# Substitutions in an antibody Fv against an actinomycete helix-turn-helix protein

The target, a helix-turn-helix protein from Actinomycetes: MVRNALPARLWSHQEAAEFLGLTPATLHQINYRGTGPRSYKVGRLRKYDPADIAAWLNQRASQPSAA

The starting Fv: VH: QVQLQQSGAELARPGASVKLSCKATGYTSTRYLIQWVKQRPGQGMEWIGAIVPEEDVSRYTQKFKGKATLTADKSSSTAFMQLRSLASEDSAVYYCARKDMDESAPGSLYWGQGTTLTVSS VL: QAVVTQESALTTSPGETVTLTCRSSTGAITDDYLVNWVQEKPDHLFTGLIGGTSNRNPGVPARFSGSLIGDKAALTITGAQTEDEAIYFCALTLNPHLVFGGGTKLTVL

Predicted complex (target, then binder):
Amino acid sequence: MVRNALPARLWSHQEAAEFLGLTPATLHQINYRGTGPRSYKVGRLRKYDPADIAAWLNQRASQPSAA
Amino acid sequence: QVQLQQSGAELARPGASVKLSCKATGYTSTRYLIQWVKQRPGQGMEWIGAIVPEEDVSRYTQKFKGKATLTADKSSSTAFMQLRSLASEDSAVYYCARKDMDESAPGSLYWGQGTTLTVSS
Amino acid sequence: QAVVTQESALTTSPGETVTLTCRSSTGAITDDYLVNWVQEKPDHLFTGLIGGTSNRNPGVPARFSGSLIGDKAALTITGAQTEDEAIYFCALTLNPHLVFGGGTKLTVL
Repeated sequence: MVRNALPARLWSHQEAAEFLGLTPATLHQINYRGTGPRSYKVGRLRKYDPADIAAWLNQRASQPSAA
Repeated sequence: QVQLQQSGAELARPGASVKLSCKATGYTSTRYLIQWVKQRPGQGMEWIGAIVPEEDVSRYTQKFKGKATLTADKSSSTAFMQLRSLASEDSAVYYCARKDMDESAPGSLYWGQGTTLTVSS
Repeated sequence: QAVVTQESALTTSPGETVTLTCRSSTGAITDDYLVNWVQEKPDHLFTGLIGGTSNRNPGVPARFSGSLIGDKAALTITGAQTEDEAIYFCALTLNPHLVFGGGTKLTVL
């Protein structure tokens, strides 16, 4: 059962980048390329569920590097 | 001034587990992460992983997955690292370090004093 | 795997300017590496000096500065003081992990 409701504890783009050890600009580039973590538009802001950030990291650990 | 107070030295037997603590003082309202680092003489410093206590979300270097478990207690502002299946190579000084997650404090990294773990055979 | 290299030891004198460097086996260091500089004094006293390549932590004396020079990251101490005698580590974010250099022992005579 998958819910599409927004999580109560979303991170800002800055907070997500900080957790990932990235600059906000680098995380933006990753999102632009379509390889970033799941995110949500809340108004004009991009927000992240911490659980989706963790899932994205686990996927990267199990997949070959992209060129 | 933010300070991190780590638990005292530990002496453990091979195969045991220990739980190290890292208490933050000097309150701040910003979201932060606690990072953990291992220092062995002659081996340099190794990053273990990080936890965001507010959301209880963590990440680890591959080497430490299965060895280390990061947890936190928000009410006491204390982060914990459990090390399992101890062996002689786990003997080291373990540091926690706090990084605030807002842009107003770039590079705000506050270190604990370290906890020495000795695993004796 | 990535290796981060620092000078093993450097000697300077009070009042002199000294620059410590940090190099990565992965290539030229850029701002994306989010370079951190950490000072270790006796009894495992760690002080974060610089984060994000050049951002001085609160309370860190202005004589410490971080930069990129050529392919390397650099920590410059302008007007070194005797209390600056310490081991200095750089750490690079080589996603998804942090990688530390071996440390530079700075002696101030």

The site centred on target W11 and the helix carrying E15, E18 and F19, with the G21–T23 loop alongside. The heavy chain (HC) covered target W11 and F19 with V52, E55, V57, R59 and M101, while HC R31 and K99 formed salt bridges to target E15 and E18, respectively. The light chain (LC) lay against the loop.

Numbering is sequential along each chain. All structures and outcomes here were computed, and none was measured. Each design was built on the best so far, the incumbent, and compared with it.

## LC D31S/D32L

The predicted affinity of LC D31S/D32L seemed about the same as the starting Fv's. LC position 31 only grazed target T23 either way. LC D32 had hydrogen-bonded to target T26, and leucine bonded to T23 and T26 through its backbone, which may explain why the carboxylate was dispensable. Neither substitution was kept.

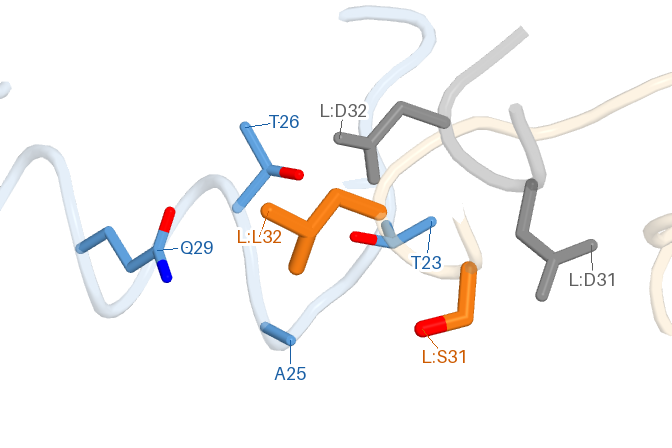
LC D31S/D32L near target T23, A25, T26 and Q29, with old side chains gray, new ones orange and target residues blue. In every panel, a dashed line is a polar contact in that particular model; the discussion ignores those that don't recur across predictions.

## HC M101E/D102P

Per the model, HC M101E/D102P probably impaired recognition severely. HC M101 had packed against target W11, E15, E18 and F19, while HC D102 only brushed target Q14. The variant could not be placed reliably. A carboxylate beside two target glutamates could be repelled, and proline could distort CDR-H3, but the effects were not separated.

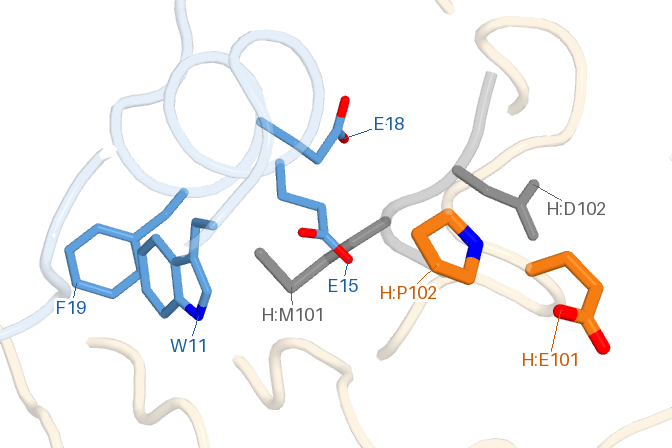
HC M101E/D102P laid onto the earlier pose, with target W11, E15, E18 and F19.

## LC T93S

On this prediction, LC T93S made binding stronger. In CDR-L3, threonine had rested against target G21, whereas serine hydrogen-bonded to its backbone. Removing the methyl group plausibly let the hydroxyl reach the main chain that glycine leaves exposed. This design became the incumbent.

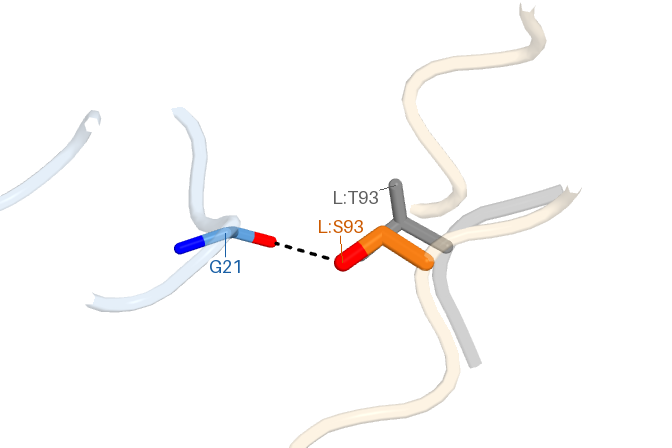
LC T93S beside target G21.

## HC E55F with LC L34T

Predicted binding deteriorated sharply after HC E55F with LC L34T. HC E55, in CDR-H2, had hydrogen-bonded to target W11 and lain against W11 and P50; LC L34 had covered the target's G21–T23 loop. No dependable pose emerged. Phenylalanine lacks glutamate's hydrogen-bond acceptors and threonine has less reach than leucine, so either could have been responsible.

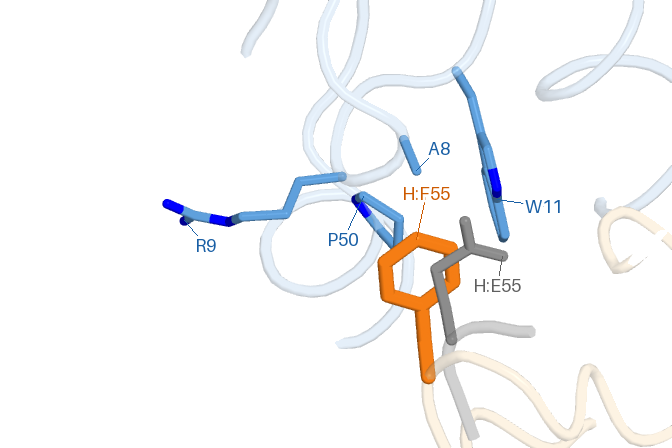
HC E55F with target A8, R9, W11 and P50.

## HC L33F

Once HC L33F was made, the binder was expected to grip more loosely than the incumbent. Leucine in CDR-H1 had scarcely reached target E18 and F19, and phenylalanine packed against both. However, HC V57 lost contact with target W11, and LC N95 lost its hydrogen bond to the target L20 backbone. Those losses may have outweighed both the new packing and the relief of a like-charge approach between HC R31 and target R9.

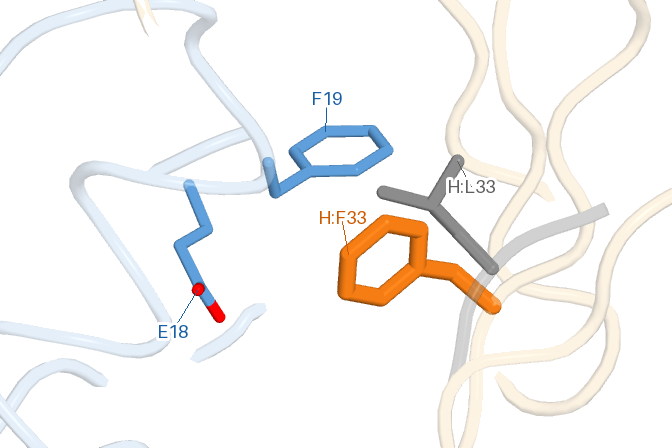
HC L33F beside target E18 and F19.

## HC V52K/K99R

The binder bearing HC V52K/K99R greatly underperformed the incumbent in the calculation. HC V52 had sat on target W11 and F19, and HC K99 had paired with target E18. With no trustworthy pose, the cause remained open: lysine may have forced a charge into the aromatic patch, or arginine may have fitted the salt bridge poorly.

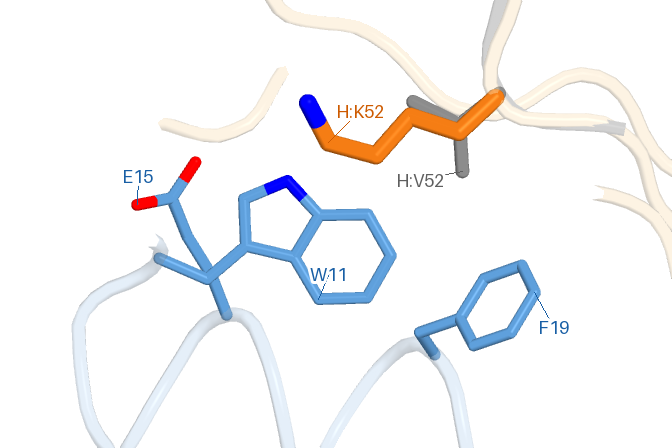
HC V52K with target W11, E15 and F19.

## HC E55Y with LC D32G

For HC E55Y with LC D32G, computed affinity appeared far lower than the incumbent's. The original residues had hydrogen-bonded to target W11 and T26, respectively, and the new arrangement was uncertain. A second poor result with a ring at HC 55 hinted at crowding, although glycine could also have loosened CDR-L1.

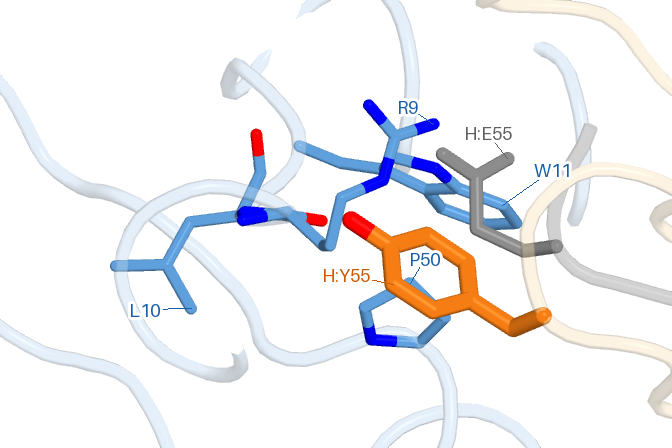
HC E55Y laid onto the earlier pose, with target R9, L10, W11 and P50.

## HC E103T with LC D32Y

According to the model, HC E103T with LC D32Y probably did major harm to recognition. HC E103 had leaned on target Q14, and LC D32 had bonded to target T26; their replacements could not be located with confidence. Since leucine had been tolerated at LC 32 alongside D31S, tyrosine's bulk or the shorter HC side chain seemed likelier causes than the loss of aspartate.

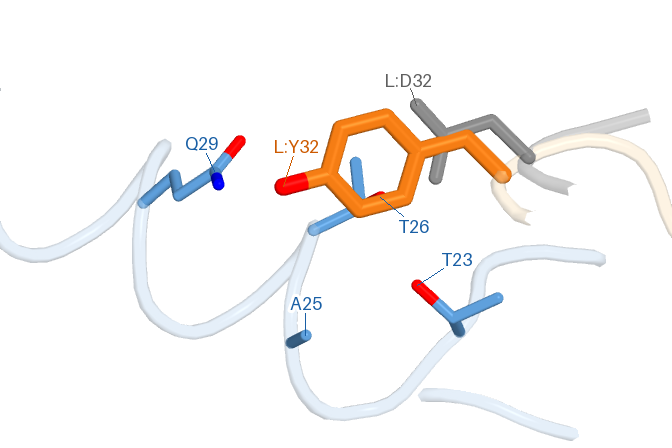
LC D32Y laid onto the earlier pose, with target T23, A25, T26 and Q29.

## HC R31Y/D100L

As predicted here, HC R31Y/D100L made binding weaker. HC Y31 packed against target R9 and W11 and hydrogen-bonded to W11, but the salt bridge to E15 was gone. HC L100 lost aspartate's marginal contact with target E18. HC E55 traded its bond to target W11 for one to the A8 backbone, also touching P7 and A8, and LC N95 lost its bond to target L20. The new contacts apparently did not repay these losses.

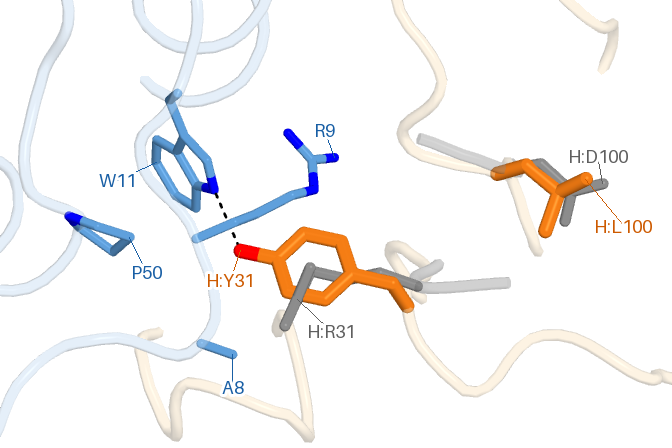
HC R31Y/D100L, with the old binder laid onto the new pose, near target A8, R9, W11 and P50.

## HC S58I

Modelled binding deteriorated greatly after HC S58I. The serine had only skimmed target F19, and the variant had no reliable placement, so the contacts did not explain the loss. A bulky, branched residue might have disturbed its CDR-H2 neighbours, V57 and R59.

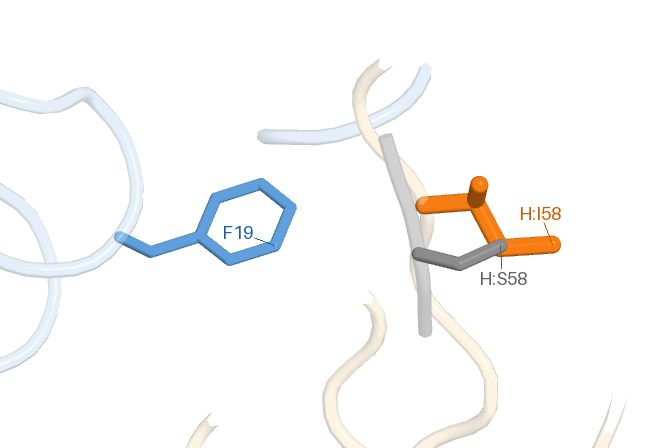
HC S58I near target F19.

## HC D100A

With HC D100A in place, the binder was expected to hold the target far more loosely. Aspartate had hardly touched target E18, and the variant's pose was unresolved, leaving no direct explanation. Both designs replacing it fared poorly, so it may have helped shape CDR-H3.

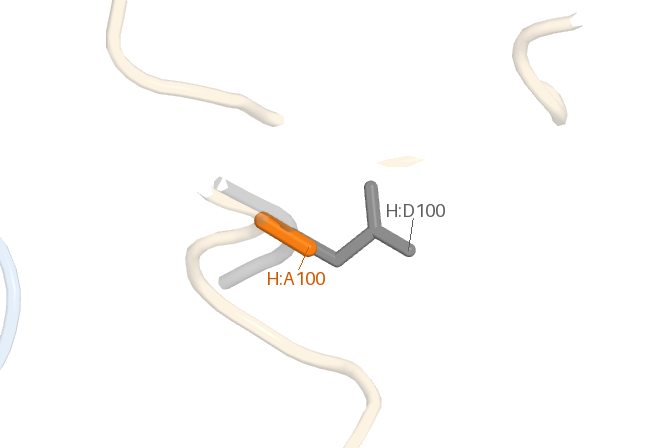
HC D100A, with no target residue close enough to be drawn.

## HC E55D

The binder bearing HC E55D outperformed the incumbent in the prediction. Aspartate kept the hydrogen bond to target W11 and the packing against W11 and P50, while HC K99 gained packing against target E18. A shorter acid perhaps seated the heavy chain more snugly, consistent with the poor showing of the designs with rings here. This became the incumbent, carrying LC T93S as well.

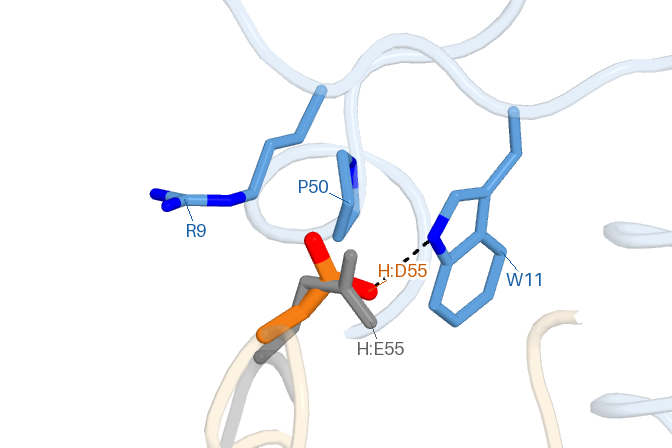
HC E55D with target R9, W11 and P50.

## HC R31Y/V52A

The modelled affinity of HC R31Y/V52A seemed far below the incumbent's. Both original residues had touched target W11, with HC R31 also pairing with target E15 and HC V52 covering target F19. No credible pose was found. Removing a salt bridge while thinning the hydrophobic cover could account for the result, in unknown shares.

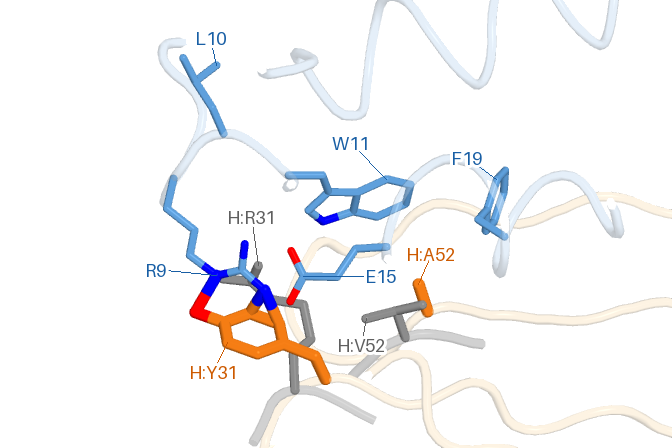
HC R31Y/V52A with target R9, L10, W11, E15 and F19.

## HC K99N

Per the model, HC K99N probably weakened recognition drastically. Lysine had both packed against target E18 and formed a salt bridge with it. Asparagine offered only a hydrogen bond, and added packing of LC S93 on target G21 did not compensate. This single substitution suggested that lysine's charge and reach mattered.

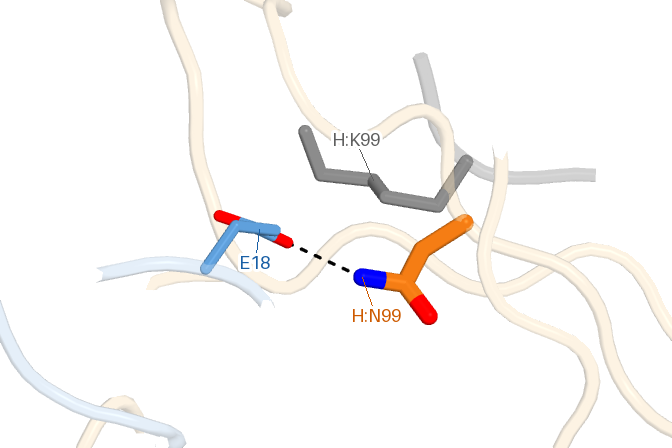
HC K99N beside target E18.

## HC L33P

On this prediction, HC L33P made binding much weaker. Leucine's faint contacts with target E18 and F19 hardly explained so large a loss, and the variant could not be positioned convincingly. Proline, which restricts the backbone and lacks an amide hydrogen, may have deformed CDR-H1.

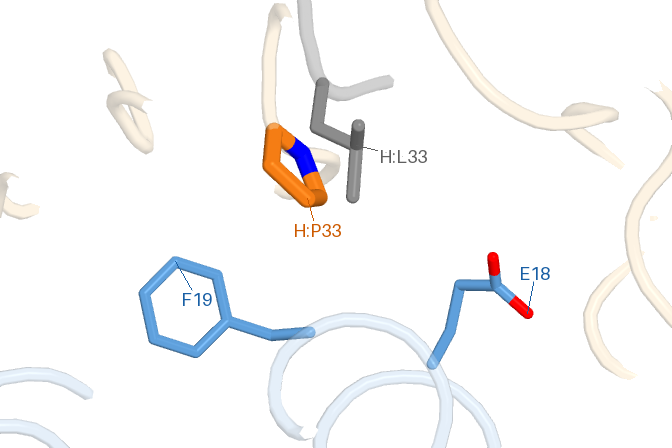
HC L33P laid onto the earlier pose, with target E18 and F19.

## HC L33F with LC H97N

Predicted binding improved after HC L33F with LC H97N. Phenylalanine again turned a glancing contact into packing against target E18 and F19, while HC K99 lost its packing on E18 but kept the salt bridge. LC position 97, in CDR-L3, made no persistent target contact before or after.

The contacts did not settle why HC L33F had fared worse earlier. The smaller LC N97 may have made room for the ring, but HC E55D had also arrived in between, so no one substitution could take the credit. Both new substitutions were kept.

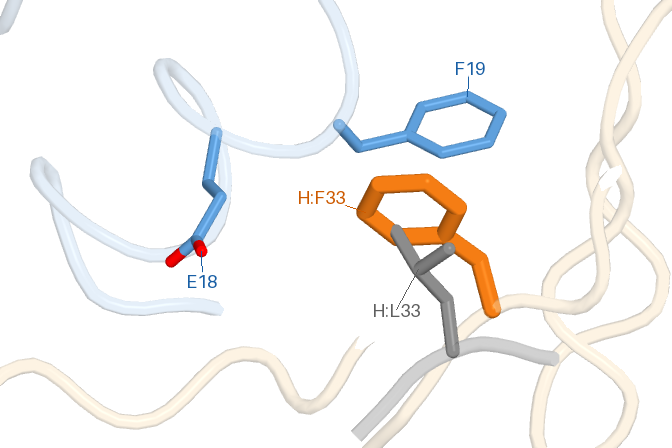
HC L33F in this paired design, beside target E18 and F19.

## The final design and what the target wanted

The best design carried HC L33F/E55D and LC T93S/H97N. It was predicted to bind far better than the start, with a confidently modelled interface.

Its sequence: VH: QVQLQQSGAELARPGASVKLSCKATGYTSTRYFIQWVKQRPGQGMEWIGAIVPEDDVSRYTQKFKGKATLTADKSSSTAFMQLRSLASEDSAVYYCARKDMDESAPGSLYWGQGTTLTVSS VL: QAVVTQESALTTSPGETVTLTCRSSTGAITDDYLVNWVQEKPDHLFTGLIGGTSNRNPGVPARFSGSLIGDKAALTITGAQTEDEAIYFCALSLNPNLVFGGGTKLTVL

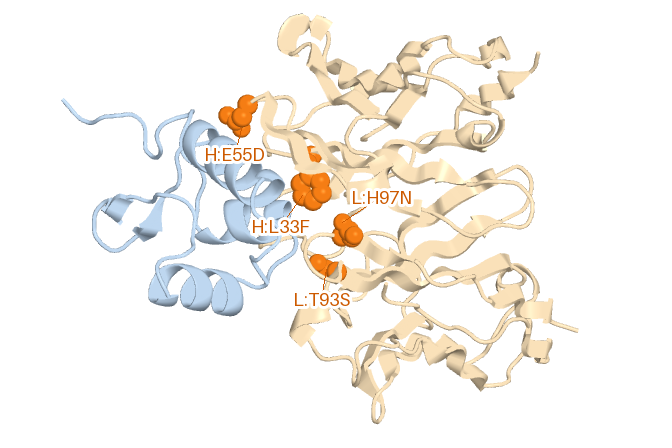
The whole final complex, with the target pale blue, the binder pale orange and side chains that differ from the start as orange spheres.

The predictions favored hydrophobic cover for target W11 and F19 from HC V52, V57 and M101, with HC F33 favored only in the company of HC D55 and LC N97. They favored positive charges facing the target's acidic helix: most clearly HC K99 opposite E18 and, less certainly, HC R31 opposite E15. Short polar side chains suited the flanks, with HC D55 at target W11 and LC S93 at the target G21 backbone. HC R59 and LC L34 completed the interface at target F19 and the adjoining loop, respectively.

The predictions argued against proline at HC 33, isoleucine at HC 58, asparagine at HC 99 and alanine at HC 100, even though the original residues at HC 33, 58 and 100 scarcely met the target. On the weaker evidence of paired substitutions, they also disfavored rings at HC 55 and charges in place of HC V52 or M101.